# Nanobody variants against a Deinococcus DUF4258 domain-containing protein

Target, a DUF4258 domain-containing protein from Deinococcus: MKKAPHPAHRYRHTAEKVRERYGLRLTRAAYRDLCARIRADLAQDRLLTYPANGTRLFLHVPWRGVTLRLIWCPHTHLIITAHHPHARWERKRARRHARQEDRAA

Starting nanobody, numbered sequentially along its chain: EVQLVESGGRLVRTGGSLRLSCAASGSISSISQIGWFRQAPGKEREVVALIQPRIDEIWHADFVKGRFTISRDNAKNTVYLQMNSLKPEDTAVYYCAAVLSRTLRWYWGQGTQVTVSS

Predicted structure:
Amino acid sequence: MKKAPHPAHRYRHTAEKVRERYGLRLTRAAYRDLCARIRADLAQDRLLTYPANGTRLFLHVPWRGVTLRLIWCPHTHLIITAHHPHARWERKRARRHARQEDRAA
Amino acid sequence: EVQLVESGGRLVRTGGSLRLSCAASGSISSISQIGWFRQAPGKEREVVALIQPRIDEIWHADFVKGRFTISRDNAKNTVYLQMNSLKPEDTAVYYCAAVLSRTLRWYWGQGTQVTVSS
Repeated sequence: MKKAPHPAHRYRHTAEKVRERYGLRLTRAAYRDLCARIRADLAQDRLLTYPANGTRLFLHVPWRGVTLRLIWCPHTHLIITAHHPHARWERKRARRHARQEDRAA
Repeated sequence: EVQLVESGGRLVRTGGSLRLSCAASGSISSISQIGWFRQAPGKEREVVALIQPRIDEIWHADFVKGRFTISRDNAKNTVYLQMNSLKPEDTAVYYCAAVLSRTLRWYWGQGTQVTVSS
């Protein structure tokens, strides 16, 4: 016998944390759309990710004018929860250092 | 199938500067993110800075804003962490880590010790 969190449980928990920590309402439809968008963006290497516990990943996802800091399960393709925005990331364009910087030096 | 070797960690005084290096080898063309993590004694490992090479973007954790800068040299397959205005709370083992596209598997270096004295 196996117990795995149902998608409905993941939605309810995530919606609670998004409301609590970001002051925004996440509907069930928006949750499903967000999970689908994350899956597509990960396949295209468009999201900042880094390890959380076990096989879970932290993601930074823009949504409704904020950047959500989420925990993602790569196996179920579901958002597990939303973390506090406290670990802010300063996003900058990486400078091109290769041949052009060598010529300028 | 990626190997990462960190270097440059040492003892420095508060307010000092240090540059860490991470040499990458192996299947490096498939790296989707590479950067630095750190772990202080008795604390959980935390992300410091990352580069996403395909979209040419860099990211720094808020607690290092303005003090640390991640960069890379593609000709040398090396990623750097320039650390300025060092504080005793920056004392940790610093790890280079990378993730390959499609697998989402992270590869880790052995770490380099940074110690900041008062």

All structures and binding effects described here were predicted by computation, and none was measured.

1. The first round made the swaps R54A and S101P, and scored below the starting design, which remained the template for further changes. Binder Ser101 had hydrogen-bonded to target Asp45, which binder Arg54 only grazed. Neither new side chain could donate a hydrogen bond, a possible cost, but the variant could not be placed reliably.

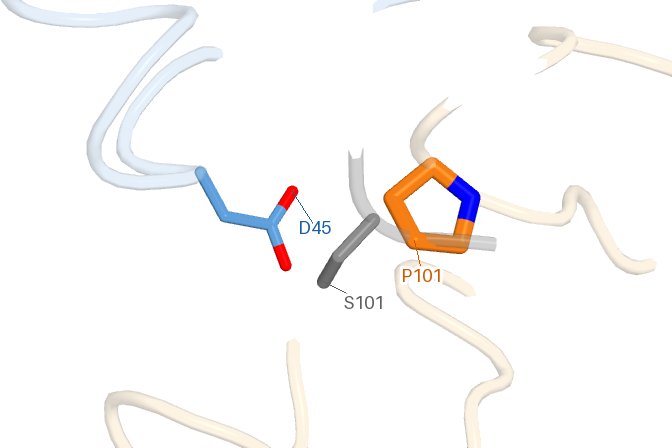
S101P beside target Asp45, with the old side chain in gray, the new one in orange and the target in blue. In every panel, a dashed line is a polar contact in that particular model; the description keeps to bonds found in a majority of the models.

2. With L50P and I58G, predicted affinity fell sharply. Binder Leu50 had rested against target Leu48 and Tyr50, and binder Ile58 against target Lys92. No dependable pose emerged, though proline and glycine may have both removed packing and unsettled the strands flanking CDR2.

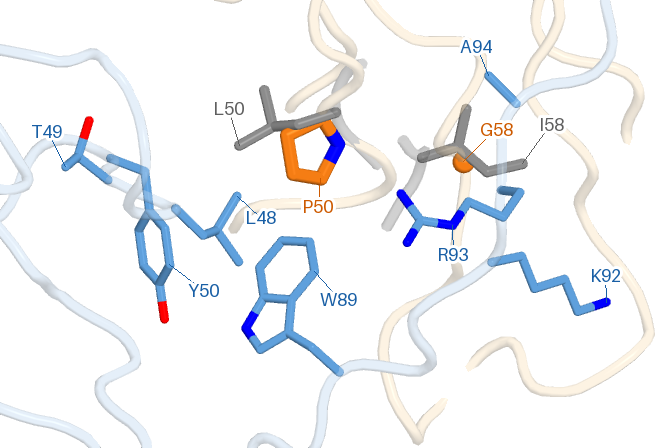
I58G and L50P, laid onto the template's pose, near target Leu48, Tyr50 and Lys92.

3. S32Y with W106F scored above the template and replaced it. Binder Tyr32 stayed against target Asp45 and added a hydrogen bond to the target's Leu47 backbone. The smaller ring at binder position 106 kept target Pro51 and traded Tyr50 for Thr55 and Leu57. Binder Val99 also reached target Pro51, while binder Gln33 lost one hydrogen bond to target Thr49. Either swap could have supplied the gain.

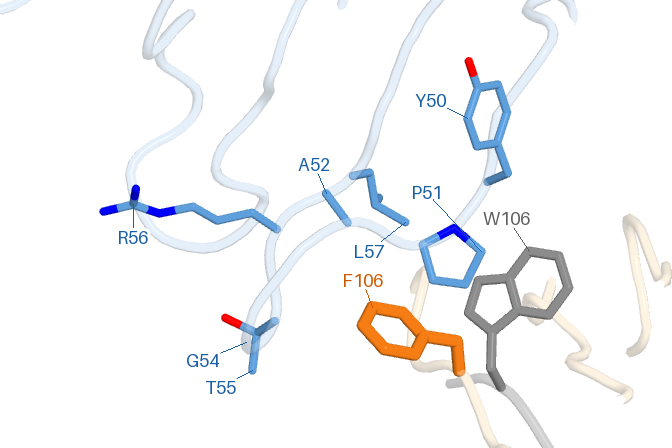
W106F among target Tyr50, Pro51, Thr55 and Leu57.

4. The predicted effect of E57R and V99F was strongly negative. Binder Glu57 had only brushed target Arg91, whereas arginine hydrogen-bonded to the target's Arg46 backbone in a shifted pose. Binder Phe99 kept target Leu57 but lost Pro51, perhaps because the ring was too bulky. Binder Trp59 left target Trp89 and Arg91, and binder Ser101 lost its bond to target Asp45.

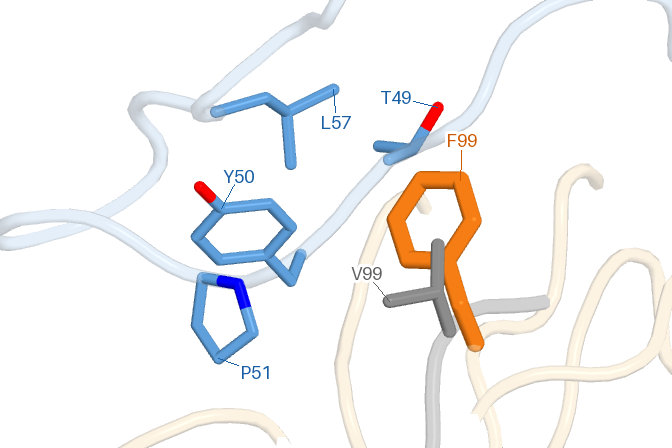
V99F beside target Thr49, Tyr50, Pro51 and Leu57.

5. Combining Y32S with E57R made predicted affinity rise steeply, and both swaps entered the template. Binder Ser32 still touched target Asp45 but gave up the bond to the Leu47 backbone. Binder Arg57 again bonded to the target's Arg46 backbone, the pose shifted, and binder Trp59 lost the same partners. This time binder Gln33 gained the target's Leu47 backbone and Leu48, and binder Val99 gained target Thr49. The contrast suggested that Phe99 had been the liability in round 4, although position 32 also differed.

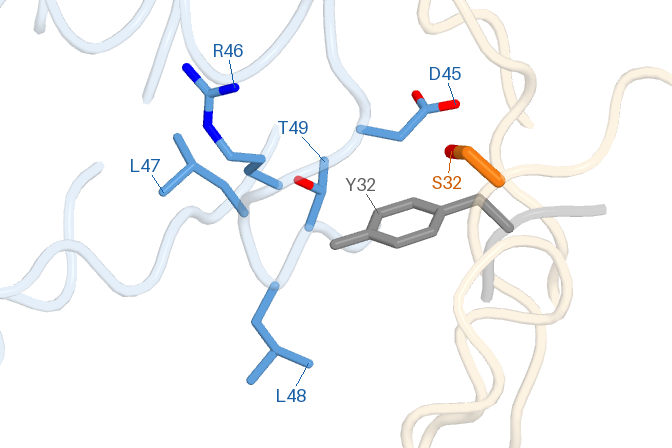
Y32S alongside the target stretch from Asp45 to Thr49.

6. Q33N and R54N had a positive predicted effect and were carried forward. Binder Asn33 preserved the hydrogen bonds to the target's Leu47 and Thr49 backbone, and the packing against Leu48 and Thr49. At binder position 54, a salt bridge to target Asp45 became a hydrogen bond. Binder Ile55 and Trp59 gained target Arg46 and His86, respectively. Shorter side chains may have allowed a closer fit, but neither swap was tested alone.

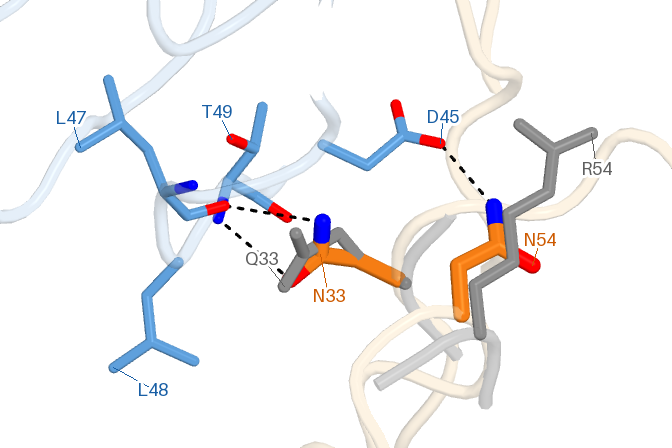
Q33N and R54N near target Asp45, Leu47, Leu48 and Thr49, with the old binder laid onto the new pose.

7. The variant carrying Q52R and F106Y scored below the template. Binder Gln52 had bonded to the target's Leu47 backbone and leaned on Leu48; arginine instead bonded to the Arg46 backbone and leaned on Leu47. Binder Tyr106 kept the ring's contacts and added a bond to the target's Gly54 backbone. That bond apparently did not offset the other changes, which included binder Ile55 and Phe63 parting from target Arg46 and His86.

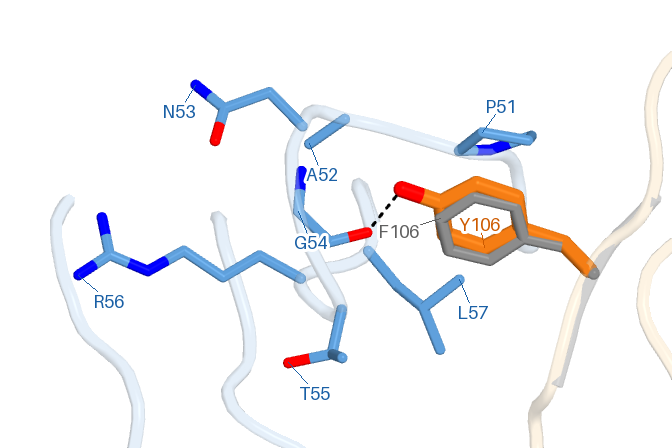
F106Y near target Pro51, Gly54, Thr55 and Leu57.

8. Predicted affinity fell a long way with N33G and I55L. Binder Leu55 met target Arg46 as isoleucine had, but binder Gly33 kept none of the amide's hydrogen bonds or packing, making it the likelier cause. Binder Ser32 and Val99 also lost target Asp45 and Thr49, respectively.

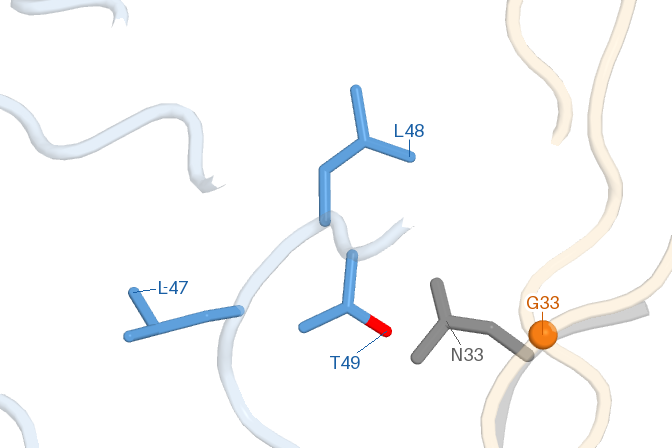
N33G opposite target Leu47, Leu48 and Thr49.

9. L50M and S101K left predicted affinity essentially unchanged, so the template stood. Binder Met50 covered target Leu48 and Tyr50, as the similarly hydrophobic leucine had. Binder Lys101 touched target Asp45 without serine's hydrogen bond. A new bond from binder Asn33 to target Thr49 may have balanced packing lost at target Asp45, Arg46 and His86.

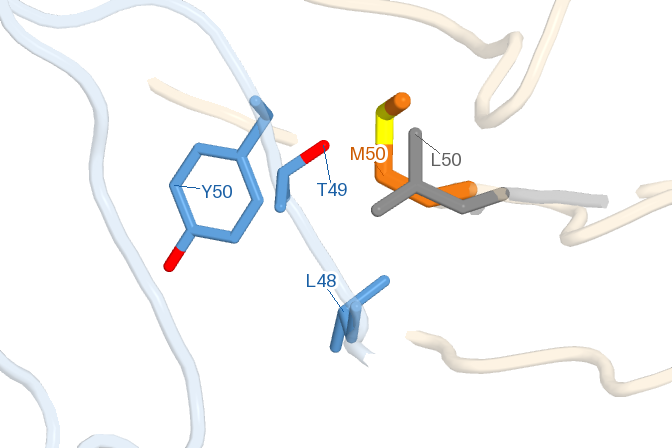
L50M against target Leu48, Thr49 and Tyr50.

10. For N33S with F106H, the predicted effect was negative. Binder Ser33 kept only the bond to the target's Thr49 backbone. Binder His106 bonded to the backbone of target Gly54 and Arg56 but lost Leu57. The new polar contacts seemed a poor exchange for what both positions gave up.

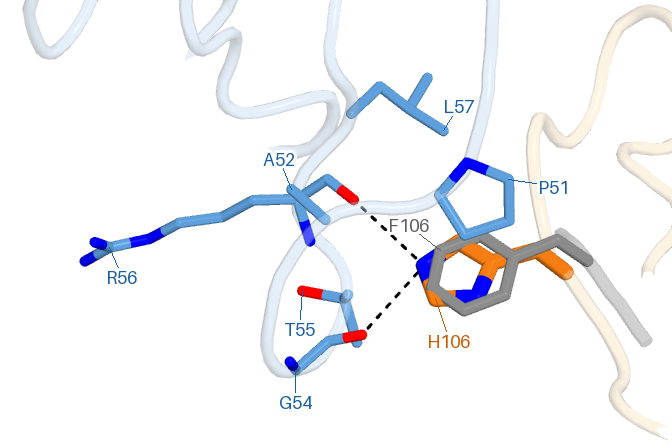
F106H among target Pro51, Gly54, Thr55, Arg56 and Leu57.

11. N33E and R57G together scored far below the template. Binder Arg57 had by then only skimmed target Arg46, whereas binder Asn33 bonded to the target's Leu47 and Thr49 backbone. Glutamate's inability to donate hydrogen bonds offered a plausible reason, but the pose was too uncertain to confirm it.

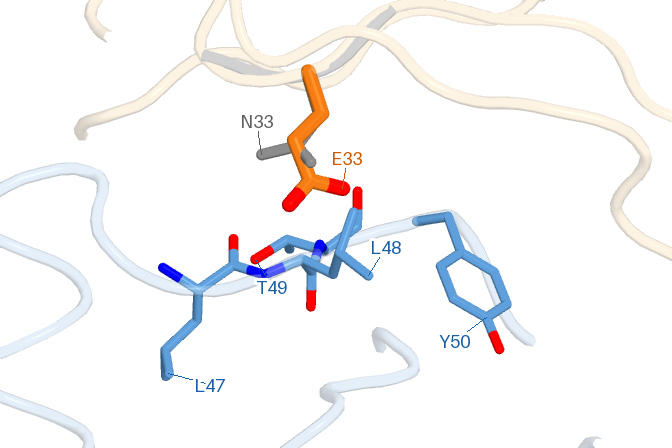
N33E, laid onto the template's pose, beside target Leu47 to Tyr50.

12. The swaps Q52W and V99I brought a large fall in predicted affinity. Binder Trp52 kept target Leu48 but lost the Leu47 backbone bond, and binder Asn33 lost its hold on both residues. Binder Ile99 retained target Thr49, Tyr50 and Pro51 but not Leu57. Extra bulk at either site may have pried the polar contacts apart.

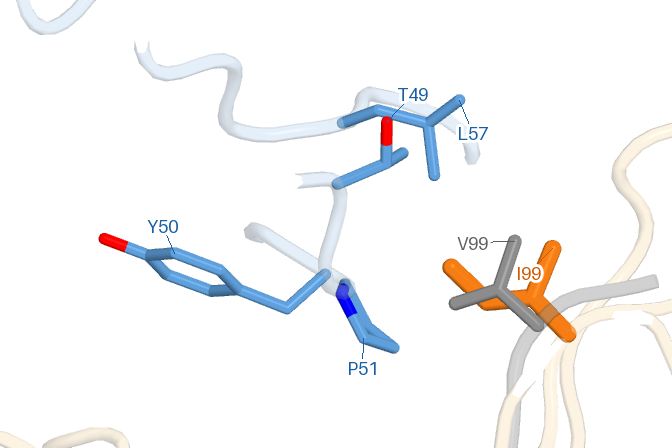
V99I with target Thr49, Tyr50, Pro51 and Leu57.

13. I58T and W59L had a negative predicted effect. Binder position 58 made no lasting contact before or after. Binder Trp59 had spanned target Leu48, His60 and His86, while leucine reached only Leu48, so losing the broad ring was the likelier cost. Binder Ile55 and Phe63 also came away from target Arg46 and His86.

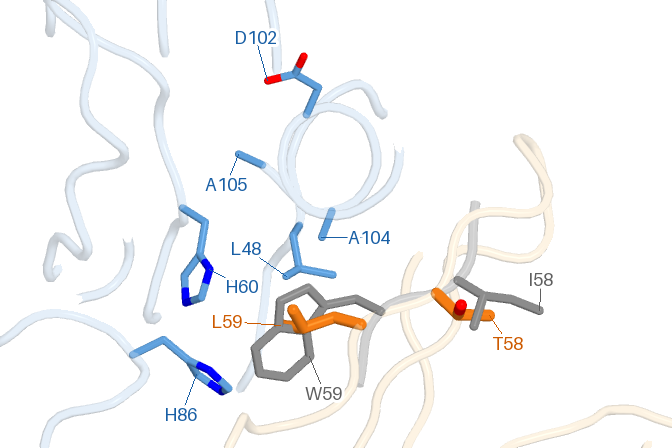
W59L and I58T with target Leu48, His60 and His86.

14. S32H paired with L104I scored far below the template. Binder Ser32 had sat against target Asp45, and binder Leu104 among target Leu42, Leu57 and Pro74. Histidine's size or isoleucine's different branching may have fitted badly, but without a trustworthy pose the cause stayed open.

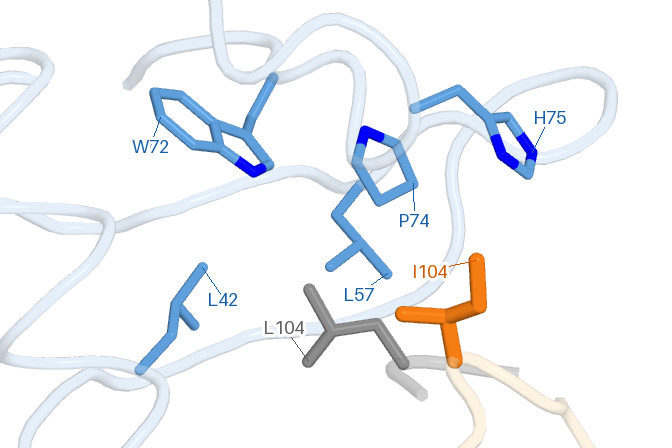
L104I near target Leu42, Leu57, Trp72 and Pro74.

15. Predicted affinity fell steeply after P53L and V99L. Binder Leu99 held only target Thr49, losing Tyr50, Pro51 and Leu57, and binder Asn33 lost target Leu47 and Leu48. Leucine seemed ill suited to valine's niche. Binder position 53 made no stable contact in either design, though removing its proline could have altered CDR2.

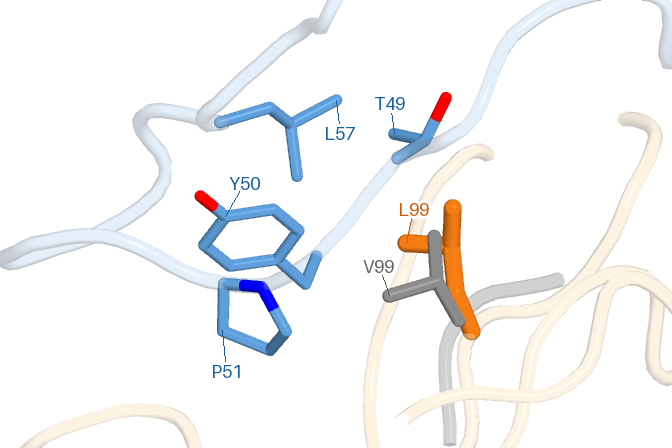
V99L facing target Thr49, Tyr50, Pro51 and Leu57.

16. When L50Y accompanied V99L, the predicted effect was strongly negative. Binder Leu50 and Val99 had both touched target Tyr50, so enlarging them may have crowded it. The variant's placement was too doubtful to tell.

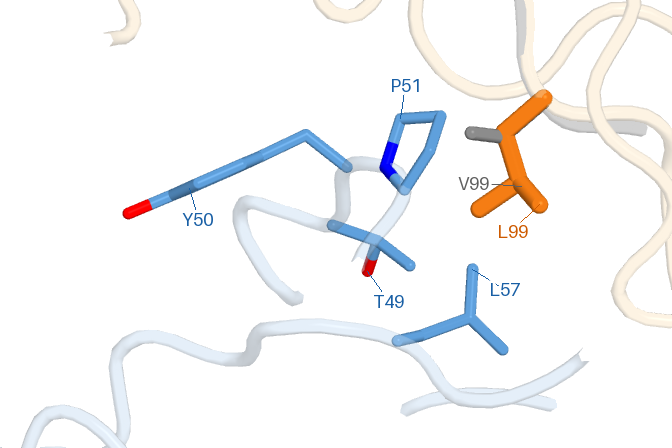
V99L, laid onto the template's pose, near target Thr49, Tyr50, Pro51 and Leu57.

17. Q52W with F106K scored far below the template and gave no reliable pose. Tryptophan may again have cost binder position 52 its bond to the target's Leu47 backbone. Lysine put a charge where binder Phe106 had lain against target Pro51, Thr55 and Leu57, probably a poor match for that largely nonpolar surface.

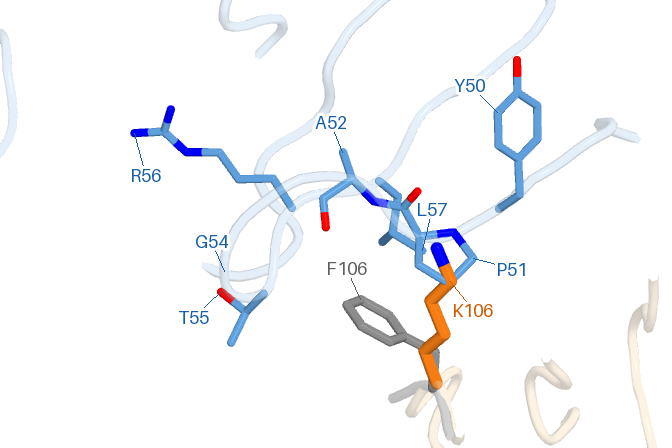
F106K, laid onto the template's pose, near target Pro51, Thr55 and Leu57.

The best design was the template from round 6, which carried Q33N, R54N, E57R and W106F and scored far above the start, with a confidently predicted interface: EVQLVESGGRLVRTGGSLRLSCAASGSISSISNIGWFRQAPGKEREVVALIQPNIDRIWHADFVKGRFTISRDNAKNTVYLQMNSLKPEDTAVYYCAAVLSRTLRFYWGQGTQVTVSS

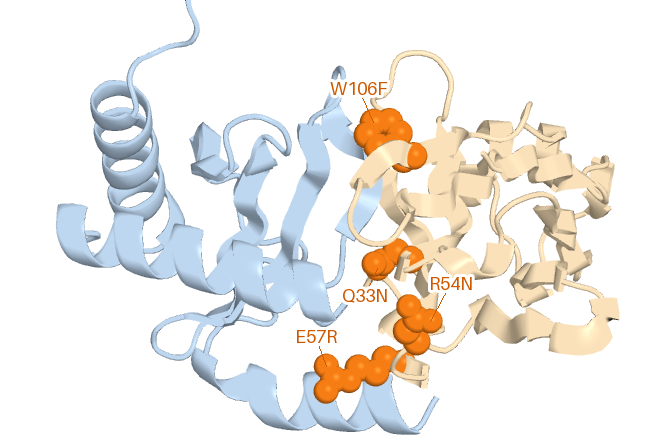
The whole final complex, with the target in pale blue, the binder in pale orange and side chains that differ from the start as orange spheres.

The predictions favored a binder that gripped the target stretch from Asp45 to Pro51 through backbone hydrogen bonds and close packing. Amides suited binder positions 33 and 52, where Asn33 and Gln52 both bonded to the target's Leu47 backbone and Asn33 also reached that of Thr49. The binder's small polar Ser32, Asn54 and Ser101 met target Asp45. Binder Arg57 arrived with a large predicted gain, but its faint final contact did not explain that gain.

Around these bonds, the predictions favored hydrophobic side chains of matching size. On the binder, that meant leucine or methionine at 50, compact valine at 99, tryptophan at 59 across target Leu48, His60 and His86, and Leu104 and Phe106 around target Leu57. The binder's framework Phe37 and Trp108 also met target Pro51 but were never varied.

The changes to avoid were extra bulk at binder position 52 or 99, loss of the amide at 33, proline or tyrosine at 50, a smaller residue at 59, and more polar residues at 106, even those that added hydrogen bonds. Because every round paired two swaps, each of these preferences remained an inference.